# Side-chain replacements in a minibinder against a RelE/ParE family toxin

The target was a type II toxin-antitoxin system RelE/ParE family toxin from Actinomycetes.

Target sequence: MPVALDWTPRAEQQFHGLRNRQQHQVAQFLRHLEVEGCAALGYRLTGGAPLDRLCVKHVGDLRIVVAFRSGSRACVILIGRHDDADPGLDVYAVLYELAGVKPPTDPRTKPPCCEDGGLPPEIGAAVDELADRAVRIRRTRRGDSR

Starting binder sequence: NPPSSIARIVARVAIGRAEEALRRGLVTSEEFRAAARELRRVLDRFERGEISSVDLLDASFEFYDRLLL

Predicted structure:
């Protein structure tokens, strides 16, 4: 099911900071996301709300976090990498802080992004609240000196 | 109202990266002008509603492939 895309100001800044190869790979994914909707995403996060309404796609070392405003509108929330060695660089650390939840202590399951019936987990207008918080959360020591 | 803002942003970022590559001497003026002119033409068609956001993303993808990778 085709979807219209936007992204948070933070995700846009993160895209700008990617190397050319990474931007190319992300653009390929965004095209697939527009055409296929939630089927283009790898899995849905689990845990408490709003975390369980977010989906992730692995693009090389990158993790693209997507929320569905509706079945036909999706927002790229964050772009980053997973870094077990440095939580300050870890996209999931930012995401847990953004969502107001504790990091999981155990490995989480990775259910499909699409729910039964092929529809995405919708978060609605709460995306705007996440987007506003995402602007304020900086995980680098020097703040993006980078 | 314009189509997806993501495709517009991706195309504009791609052109900006090529401008940076030109300033650094990584691409020739001829290479840059040829590729950028074509992507700008596609972007203009997109802004007029003549082509889809998917078409603009495909053109941006090709631009990276041709000039930046």
């Amino acid at each position: 099911m085709p979807v219209a895309l936007d992204w948070t100001p933070r995700a846009e800044q993160q895209f700008h900071g990617l190397r050319n190869r990474q931007q190319h790979q992300v653009a390929q994914f965004l095209r697939h996301l527009e055409v296929e909707g939630c089927a283009a995403l790898g899995y849905r996060l689990t845990g408490g709300a709003p975390l369980d309404r977010l989906c992730v796609k692995h693009v090389g070392d990158l993790r693209i976090v997507v929320a569905f405003r509706s079945g036909s509108r999706a927002c790229v929330i964050l772009i980053g990498r997973h870094d077990d060695a440095d939580p300050g660089l870890d996209v999931y650390a930012v995401l847990y802080e953004l969502a107001g939840v504790k990091p999981p202590t155990d490995p989480r399951t990775k259910p499909p992004c699409c729910e039964d019936g092929g529809l995405p987990p919708e978060i609605g207008a709460a995306v705007d609240e996440l987007a506003d918080r995402a602007v304020r959360i900086r995980r680098t020591r020097r703040g993006d000196s980078r | 109202n314009p189509p997806s803002s993501i495709a517009r942003i991706v195309a504009r970022v791609a052109i900006g990266r090529a401008e940076e590559a030109l300033r650094r001497g990584l691409v020739t003026s001829e290479e840059f002008r040829a590729a950028a002119r074509e992507l700008r033409r596609v972007l203009d068609r997109f802004e007029r509603g003549e082509i889809s956001s998917v078409d603009l993303l495909d053109a941006s993808f090709e631009f990276y492939d041709r000039l930046l990778l």

Nothing was measured at the bench: all structures and effects on binding were computational predictions.

## 1. Phe61→Lys/Leu68→Gly

Both replacements lay in binder helix 3. The starting design, which served as the baseline, could not be placed reliably on the target, so Phe61 and Leu68 had no assignable partners. The variant ranked lower. Its placement was also uncertain, leaving no contacts to explain the result.

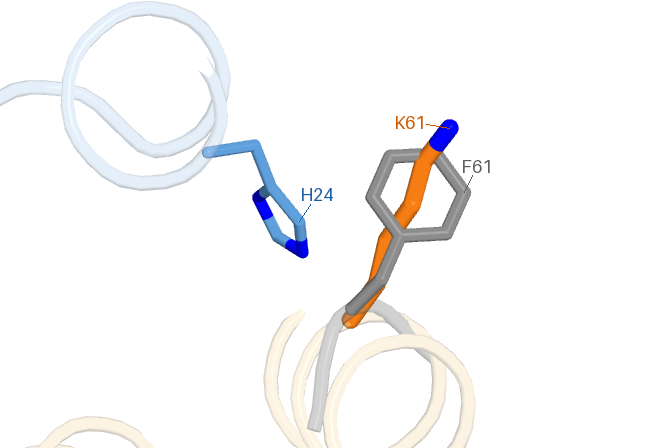
Phe61→Lys near target His24, with the old binder laid onto the new pose (old side chain gray, new one orange, target residues blue). Throughout, dashed lines are the polar contacts of just the one model drawn; the text counts only contacts that most of the models share.

## 2. Arg17→Ser/Val54→Tyr

Binder Arg17 in helix 1 and Val54 in helix 3 likewise had no defined partners. Replacing them with serine and tyrosine was predicted to impair binding. Again no dependable complex emerged, and the cause remained unclear.

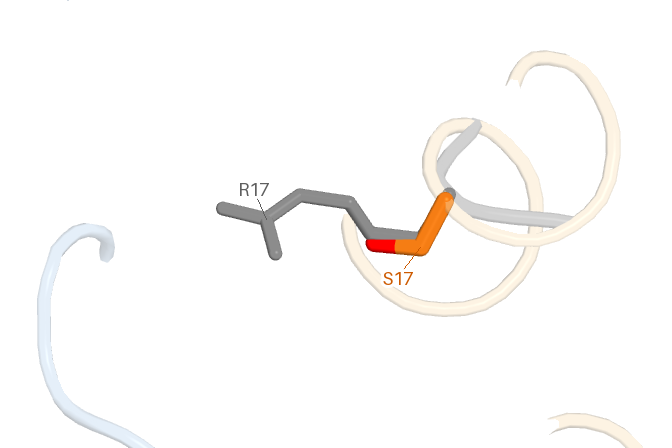
Arg17→Ser, with the old binder laid onto the new pose and no target residue close enough to draw.

## 3. Pro2→Arg/Ile6→Ser

Pro2 sat in the binder's N-terminal loop and Ile6 in helix 1, neither with known contacts. With arginine and serine in their places, the design ranked far higher, took up a defined position on the target and became the baseline. Ser6 rested against target Leu5 and Trp7 and hydrogen-bonded to the latter, while Arg2 found no lasting partner. A small polar residue may have fitted where isoleucine could not, although the two replacements were not tested separately.

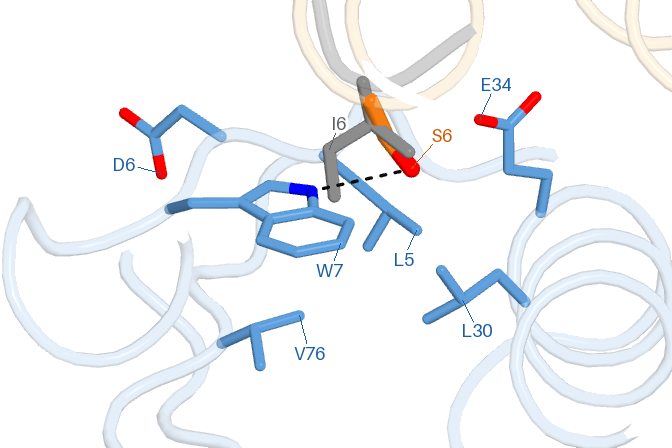
Ile6→Ser among target Leu5, Asp6, Trp7, Leu30, Glu34 and Val76.

## 4. Ser5→Val

Binder Ser5, at the start of helix 1, shared a main-chain hydrogen bond with target Leu5. The modelled interaction got stronger with valine, which was kept. The bond survived, and Val5 added packing against target Asp6. Nearby, binder Ser4 met target Ala4, and binder Arg2 formed a backbone hydrogen bond to target Arg73 despite their like charges. Valine probably helped seat this segment along the target strand.

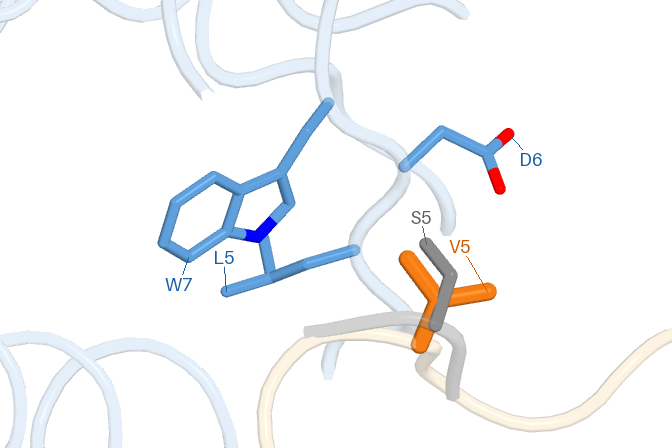
Ser5→Val beside target Leu5, Asp6 and Trp7.

## 5. Asp65→Glu

Asp65 in binder helix 3 only grazed target His24. Lengthening it to glutamate was predicted to be neutral, and the baseline stood. The extra methylene let Glu65 lie against His24 and hydrogen-bond to it, but any gain may have been offset by the cost of ordering and desolvating a flexible, charged side chain.

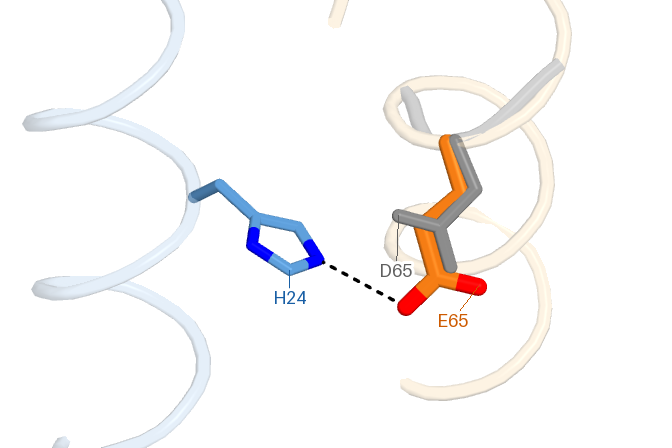
Asp65→Glu next to target His24.

## 6. Val54→Trp

Binder Val54, early in helix 3, leaned on target Arg31. The tryptophan variant ranked far lower. Trp54 touched target Arg31 and Val35 and hydrogen-bonded to target Glu34, while binder Ser53 lost its own bond to Glu34. The bulky indole seemingly disturbed an arrangement worth more than the contacts it added.

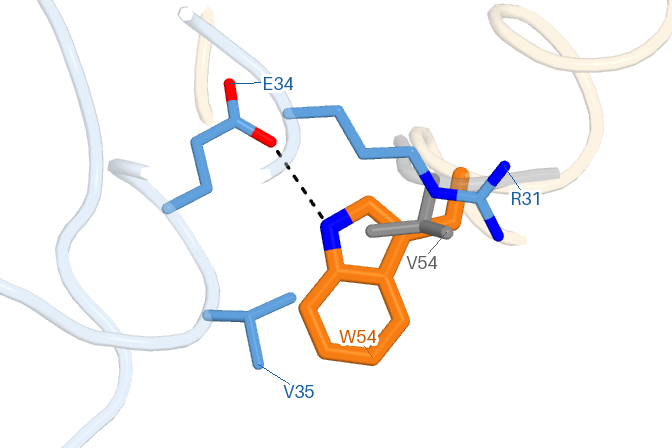
Val54→Trp with target Arg31, Glu34 and Val35.

## 7. Arg17→Tyr

From binder helix 1, Arg17 hydrogen-bonded to target Asn20 and to the backbone of target His16 and Leu18. Tyrosine was predicted to be strongly deleterious, and the binder no longer had a reliable placement. A guanidinium group can donate hydrogen bonds to several acceptors at once, which a single phenolic hydroxyl presumably could not match.

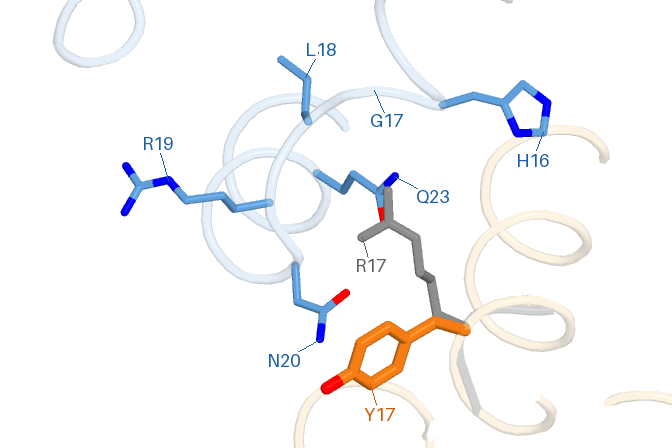
Arg17→Tyr near target His16, Leu18 and Asn20, with the variant laid onto the baseline pose.

## 8. Val42→Ser

Val42 in binder helix 2 made no persistent contact with the target. Serine was predicted to improve binding and was carried forward. Ser42 did not engage the target either, so the contacts offered no explanation, though an indirect effect on the binder's fold was possible.

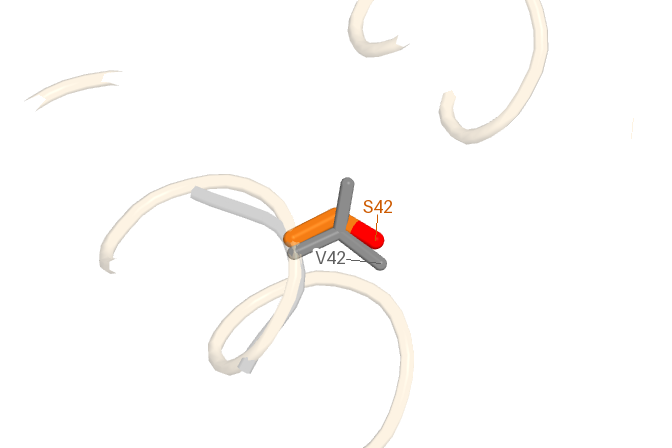
Val42→Ser, with no target residue near enough to be shown.

## 9. Ile9→Met

Ile9 in binder helix 1 nestled against target Trp7 and Glu12. With methionine, the modelled interaction got much weaker. Met9 kept both partners and also reached target Phe15, but binder Arg2 lost its backbone bond to target Arg73, and binder Ser4 lost contacts with target Ala4 and Leu5. The longer, unbranched chain may have nudged the binder's N-terminus away from the target strands.

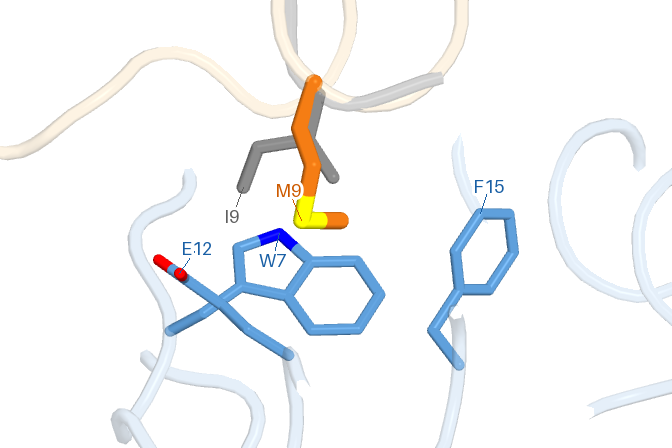
Ile9→Met against target Trp7, Glu12 and Phe15.

## 10. Phe61→Gln

The ring of binder Phe61 lay across a target helix, covering His24, Ala27, Gln28 and Arg31. Glutamine here ranked lower. It retained all these partners except Arg31, and binder Leu68 lost its backbone bond to target Asn20. New contacts from binder Val54 to target Val35 and from binder Asp65 to target His24 did not compensate. The smaller amide probably covered the helix face less effectively.

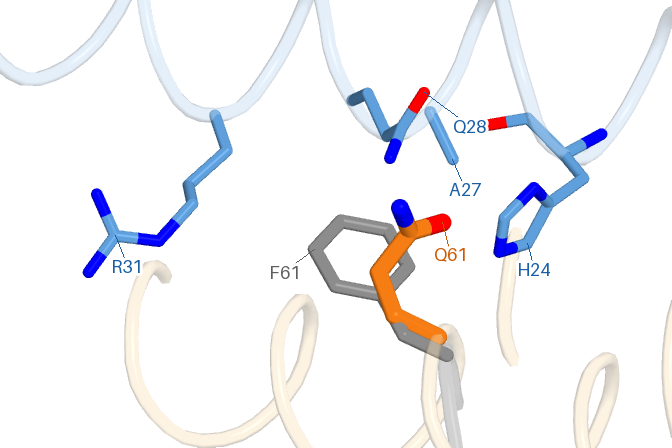
Phe61→Gln facing target His24, Ala27, Gln28 and Arg31.

## 11. Ile9→Glu

Glutamate took the place of binder Ile9, the neighbor of target Trp7 and Glu12. This was predicted to impair binding severely, and no trustworthy complex was obtained. A carboxylate here would likely have sacrificed nonpolar contact with Trp7 while repelling Glu12.

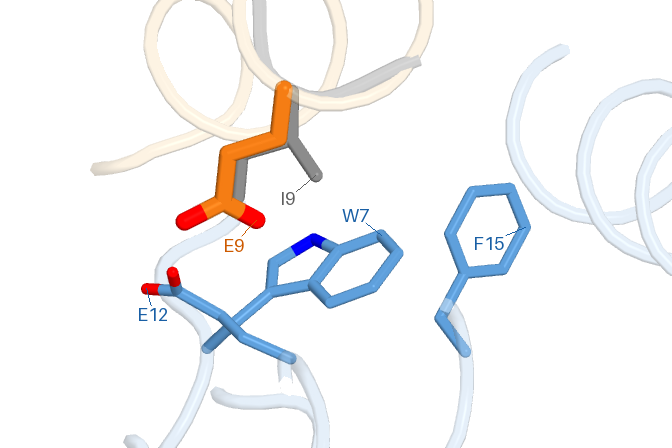
Ile9→Glu near target Trp7, Glu12 and Phe15, with the variant superposed on the baseline pose.

## 12. Ile9→Leu/Arg17→Val

This variant altered both binder Ile9, which touched target Trp7 and Glu12, and binder Arg17, which bonded to target His16, Leu18 and Asn20. It ranked far below the baseline and could not be positioned with confidence. Valine's inability to supply arginine's hydrogen bonds was a plausible cause, but leucine's different branching may also have mattered.

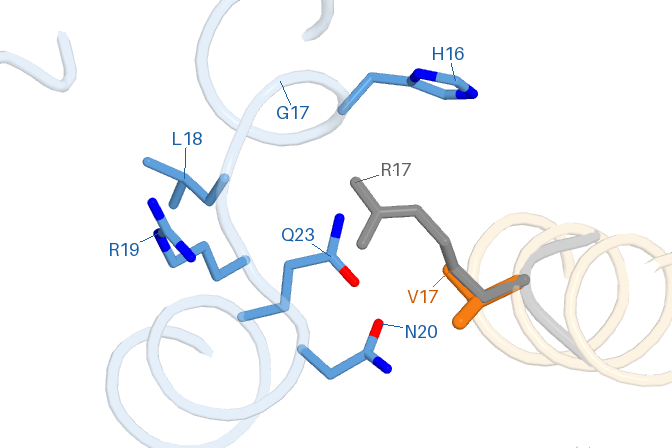
Arg17→Val near target His16, Leu18 and Asn20, with the variant laid onto the baseline pose.

## 13. Ala7→Gly/Asp65→Glu

Ala7 in binder helix 1 had no regular target partner, and binder Asp65 just brushed target His24. Together the replacements were predicted to be beneficial, and both entered the baseline. Glu65 again packed against and hydrogen-bonded to His24. Gly7 stayed out of contact, but binder Val5 now reached target Trp7, and binder Ser6 bonded to target Glu34. Since Asp65→Glu alone had been neutral on an earlier baseline, glycine may have let helix 1 settle differently, or the two may have acted jointly.

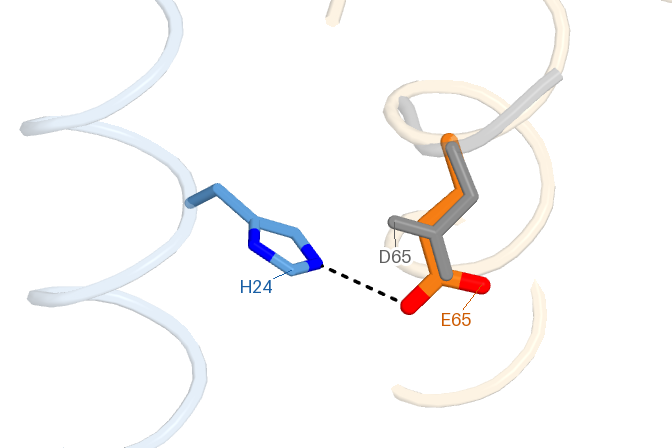
Asp65→Glu beside target His24.

## 14. Phe61→Arg

Arginine replaced binder Phe61 over target His24, Ala27, Gln28 and Arg31. The modelled interaction was about as strong as before, and phenylalanine stayed. Arg61 packed against the first three and hydrogen-bonded to Gln28, but brought its positive charge close to Arg31. Binder Leu57 gained contact with target Ala27 and Leu30. The long side chain with its flat tip perhaps stood in for the ring, with the gains balancing the repulsion.

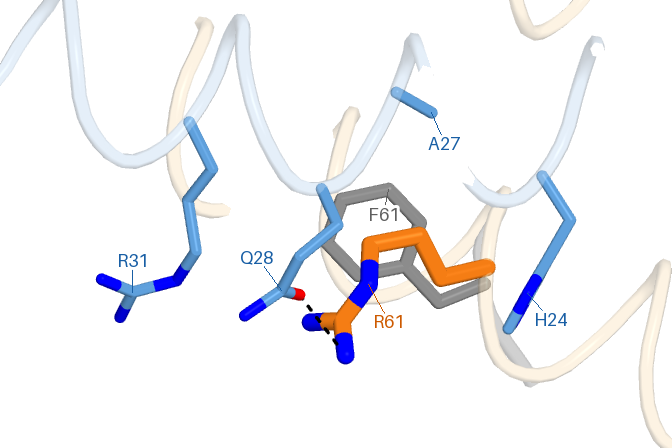
Phe61→Arg over target His24, Ala27, Gln28 and Arg31.

## 15. Phe61→Asn/Tyr64→Ser

Two aromatic residues of binder helix 3 were exchanged for small polar ones. Phe61 had spanned the target helix from His24 to Arg31, while Tyr64 had lain against target Asn20, Gln23 and His24, hydrogen-bonding to Gln23. Predicted binding fell sharply, and the binder's position became uncertain. The combined loss of broad packing surfaces was the likely reason, with each replacement's share unknown.

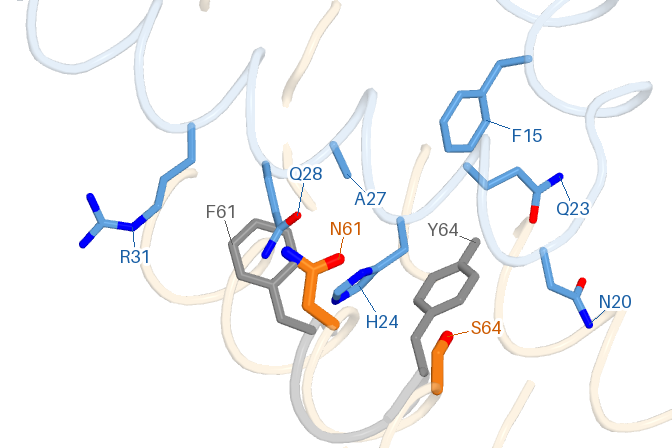
Phe61→Asn/Tyr64→Ser near target Asn20, Gln23, His24, Ala27, Gln28 and Arg31, with the variant superposed on the baseline pose.

## 16. Val54→Met/Leu69→His

Binder Val54 now touched target Arg31 and Val35, and the binder's C-terminal Leu69 rested on target Asn20, Arg21 and His24. The double replacement weakened the modelled interaction. Met54 lay against target Glu34 instead, binder Ser53 lost its bond to that residue, and His69 held no stable contact. Binder Arg2 also lost contacts, although binder Arg17 and Leu68 gained some. Crowding near Glu34, as suspected for Trp54, or the loss of leucine's packing could have been responsible.

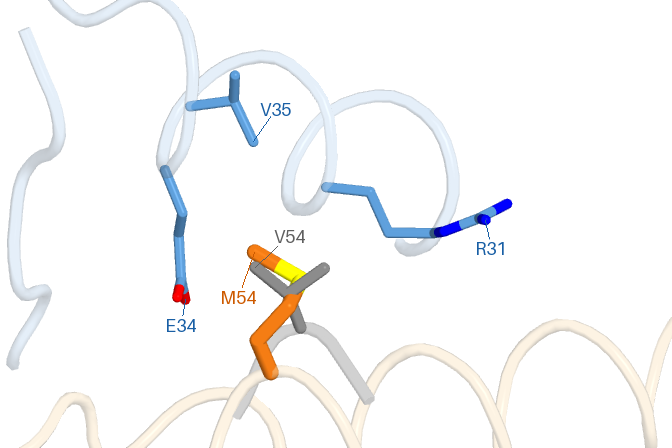
Val54→Met with target Arg31, Glu34 and Val35.

## 17. Ile9→Val/Leu57→Ser

Two binder side chains were shortened: Ile9, against target Trp7 and Glu12, and Leu57 in helix 3, against target Arg31. The pair was predicted to be highly deleterious. Both new residues kept those partners, and binder Ser6 gained contacts with target Leu5, but binder Arg2 lost its salt bridge to target Asp6 and its backbone bond to target Arg73. Looser packing may have shifted the binder, though the contacts only partly explained so large an effect.

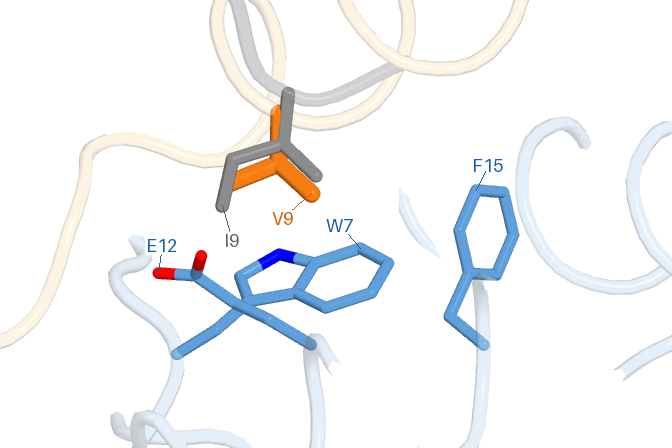
Ile9→Val against target Trp7, Glu12 and Phe15.

## 18. Arg2→Leu/Ser6→Thr

Binder Arg2 paired with target Asp6 and touched target Arg73, while binder Ser6 hydrogen-bonded to target Trp7 and Glu34. With leucine and threonine, the variant ranked about level with the baseline and was not adopted. Leu2 kept only the backbone bond to Arg73. Thr6 preserved both of serine's bonds and added packing with target Leu30. Binder Val5 lost contact with target Trp7, and binder Glu65 its bond to target His24. The retained hydroxyl and backbone bonds may have been what mattered most.

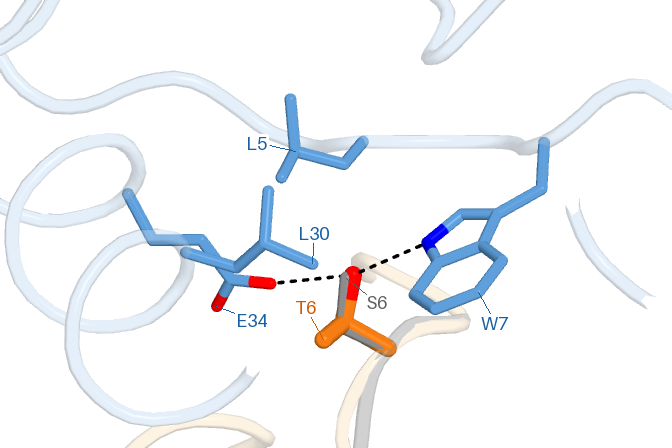
Ser6→Thr among target Leu5, Trp7, Leu30 and Glu34.

## 19. Ser6→Trp/Leu68→Ser

Tryptophan replaced binder Ser6 beside target Trp7 and Glu34, and serine replaced binder Leu68, which touched target Asn20 and made a backbone bond to it. The modelled interaction became far weaker, with no well-defined complex. An indole probably could not fit the space that had held serine or threonine, although shortening Leu68 may have contributed.

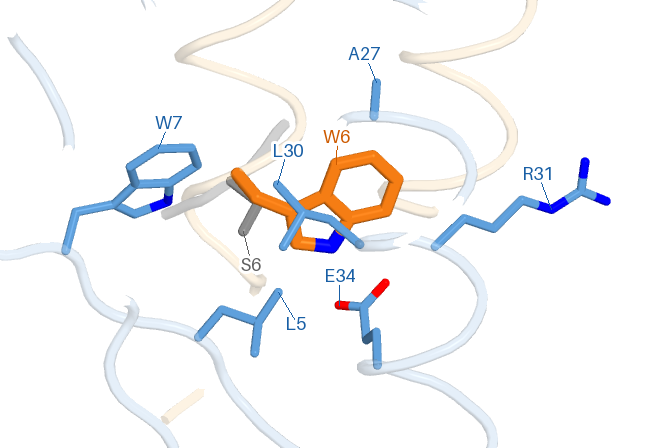
Ser6→Trp near target Leu5, Trp7, Leu30 and Glu34, with the variant laid onto the baseline pose.

## What the predictions favored

The best design overall was variant 13, which ranked far above the start and carried Pro2→Arg/Ser5→Val/Ile6→Ser/Ala7→Gly/Val42→Ser/Asp65→Glu.

Final binder sequence: NRPSVSGRIVARVAIGRAEEALRRGLVTSEEFRAAARELRRSLDRFERGEISSVDLLDASFEFYERLLL

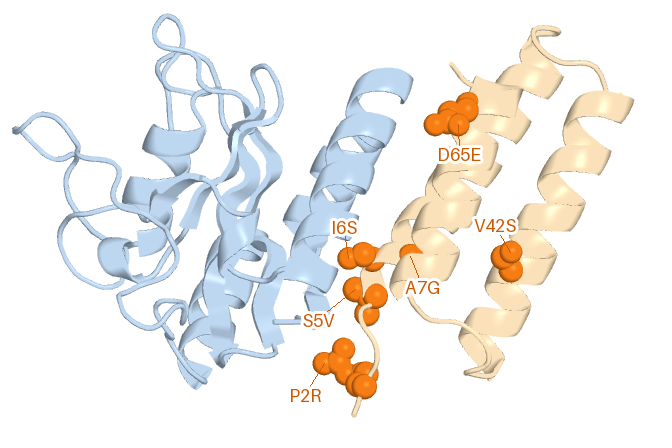
The whole final complex, with the target pale blue, the binder pale orange and side chains that differ from the start as orange spheres.

The confidently predicted interface rested mainly on the binder's N-terminal segment and helices 1 and 3. Along the target strand bearing Leu5 and Trp7, the predictions favored backbone pairing, valine at binder position 5 and a small hydroxyl-bearing residue at position 6. Further along helix 1, they favored isoleucine at 9 against target Trp7 and Glu12, and arginine at 17 to bond with the target backbone. Every variant altering either of those two ranked far lower once the binder had a defined pose.

On helix 3, the predictions favored a compact valine at 54, leaving binder Ser53 free to reach target Glu34, and a large side chain with a flat group, phenylalanine or arginine, at 61. Binder Asp58 formed a salt bridge with target Arg31 but was never varied. Binder Leu57, Tyr64, Leu68 and the terminal Leu69 appeared worth keeping, although each was replaced only alongside another residue.

The choices to avoid, by these predictions, were bulk at binder positions 6 and 54, charge or altered shape at 9, loss of arginine's hydrogen-bond donors at 17, and smaller polar residues at 61. Extra contacts from one side chain were no guarantee of stronger predicted binding, especially when hydrogen bonds were lost elsewhere.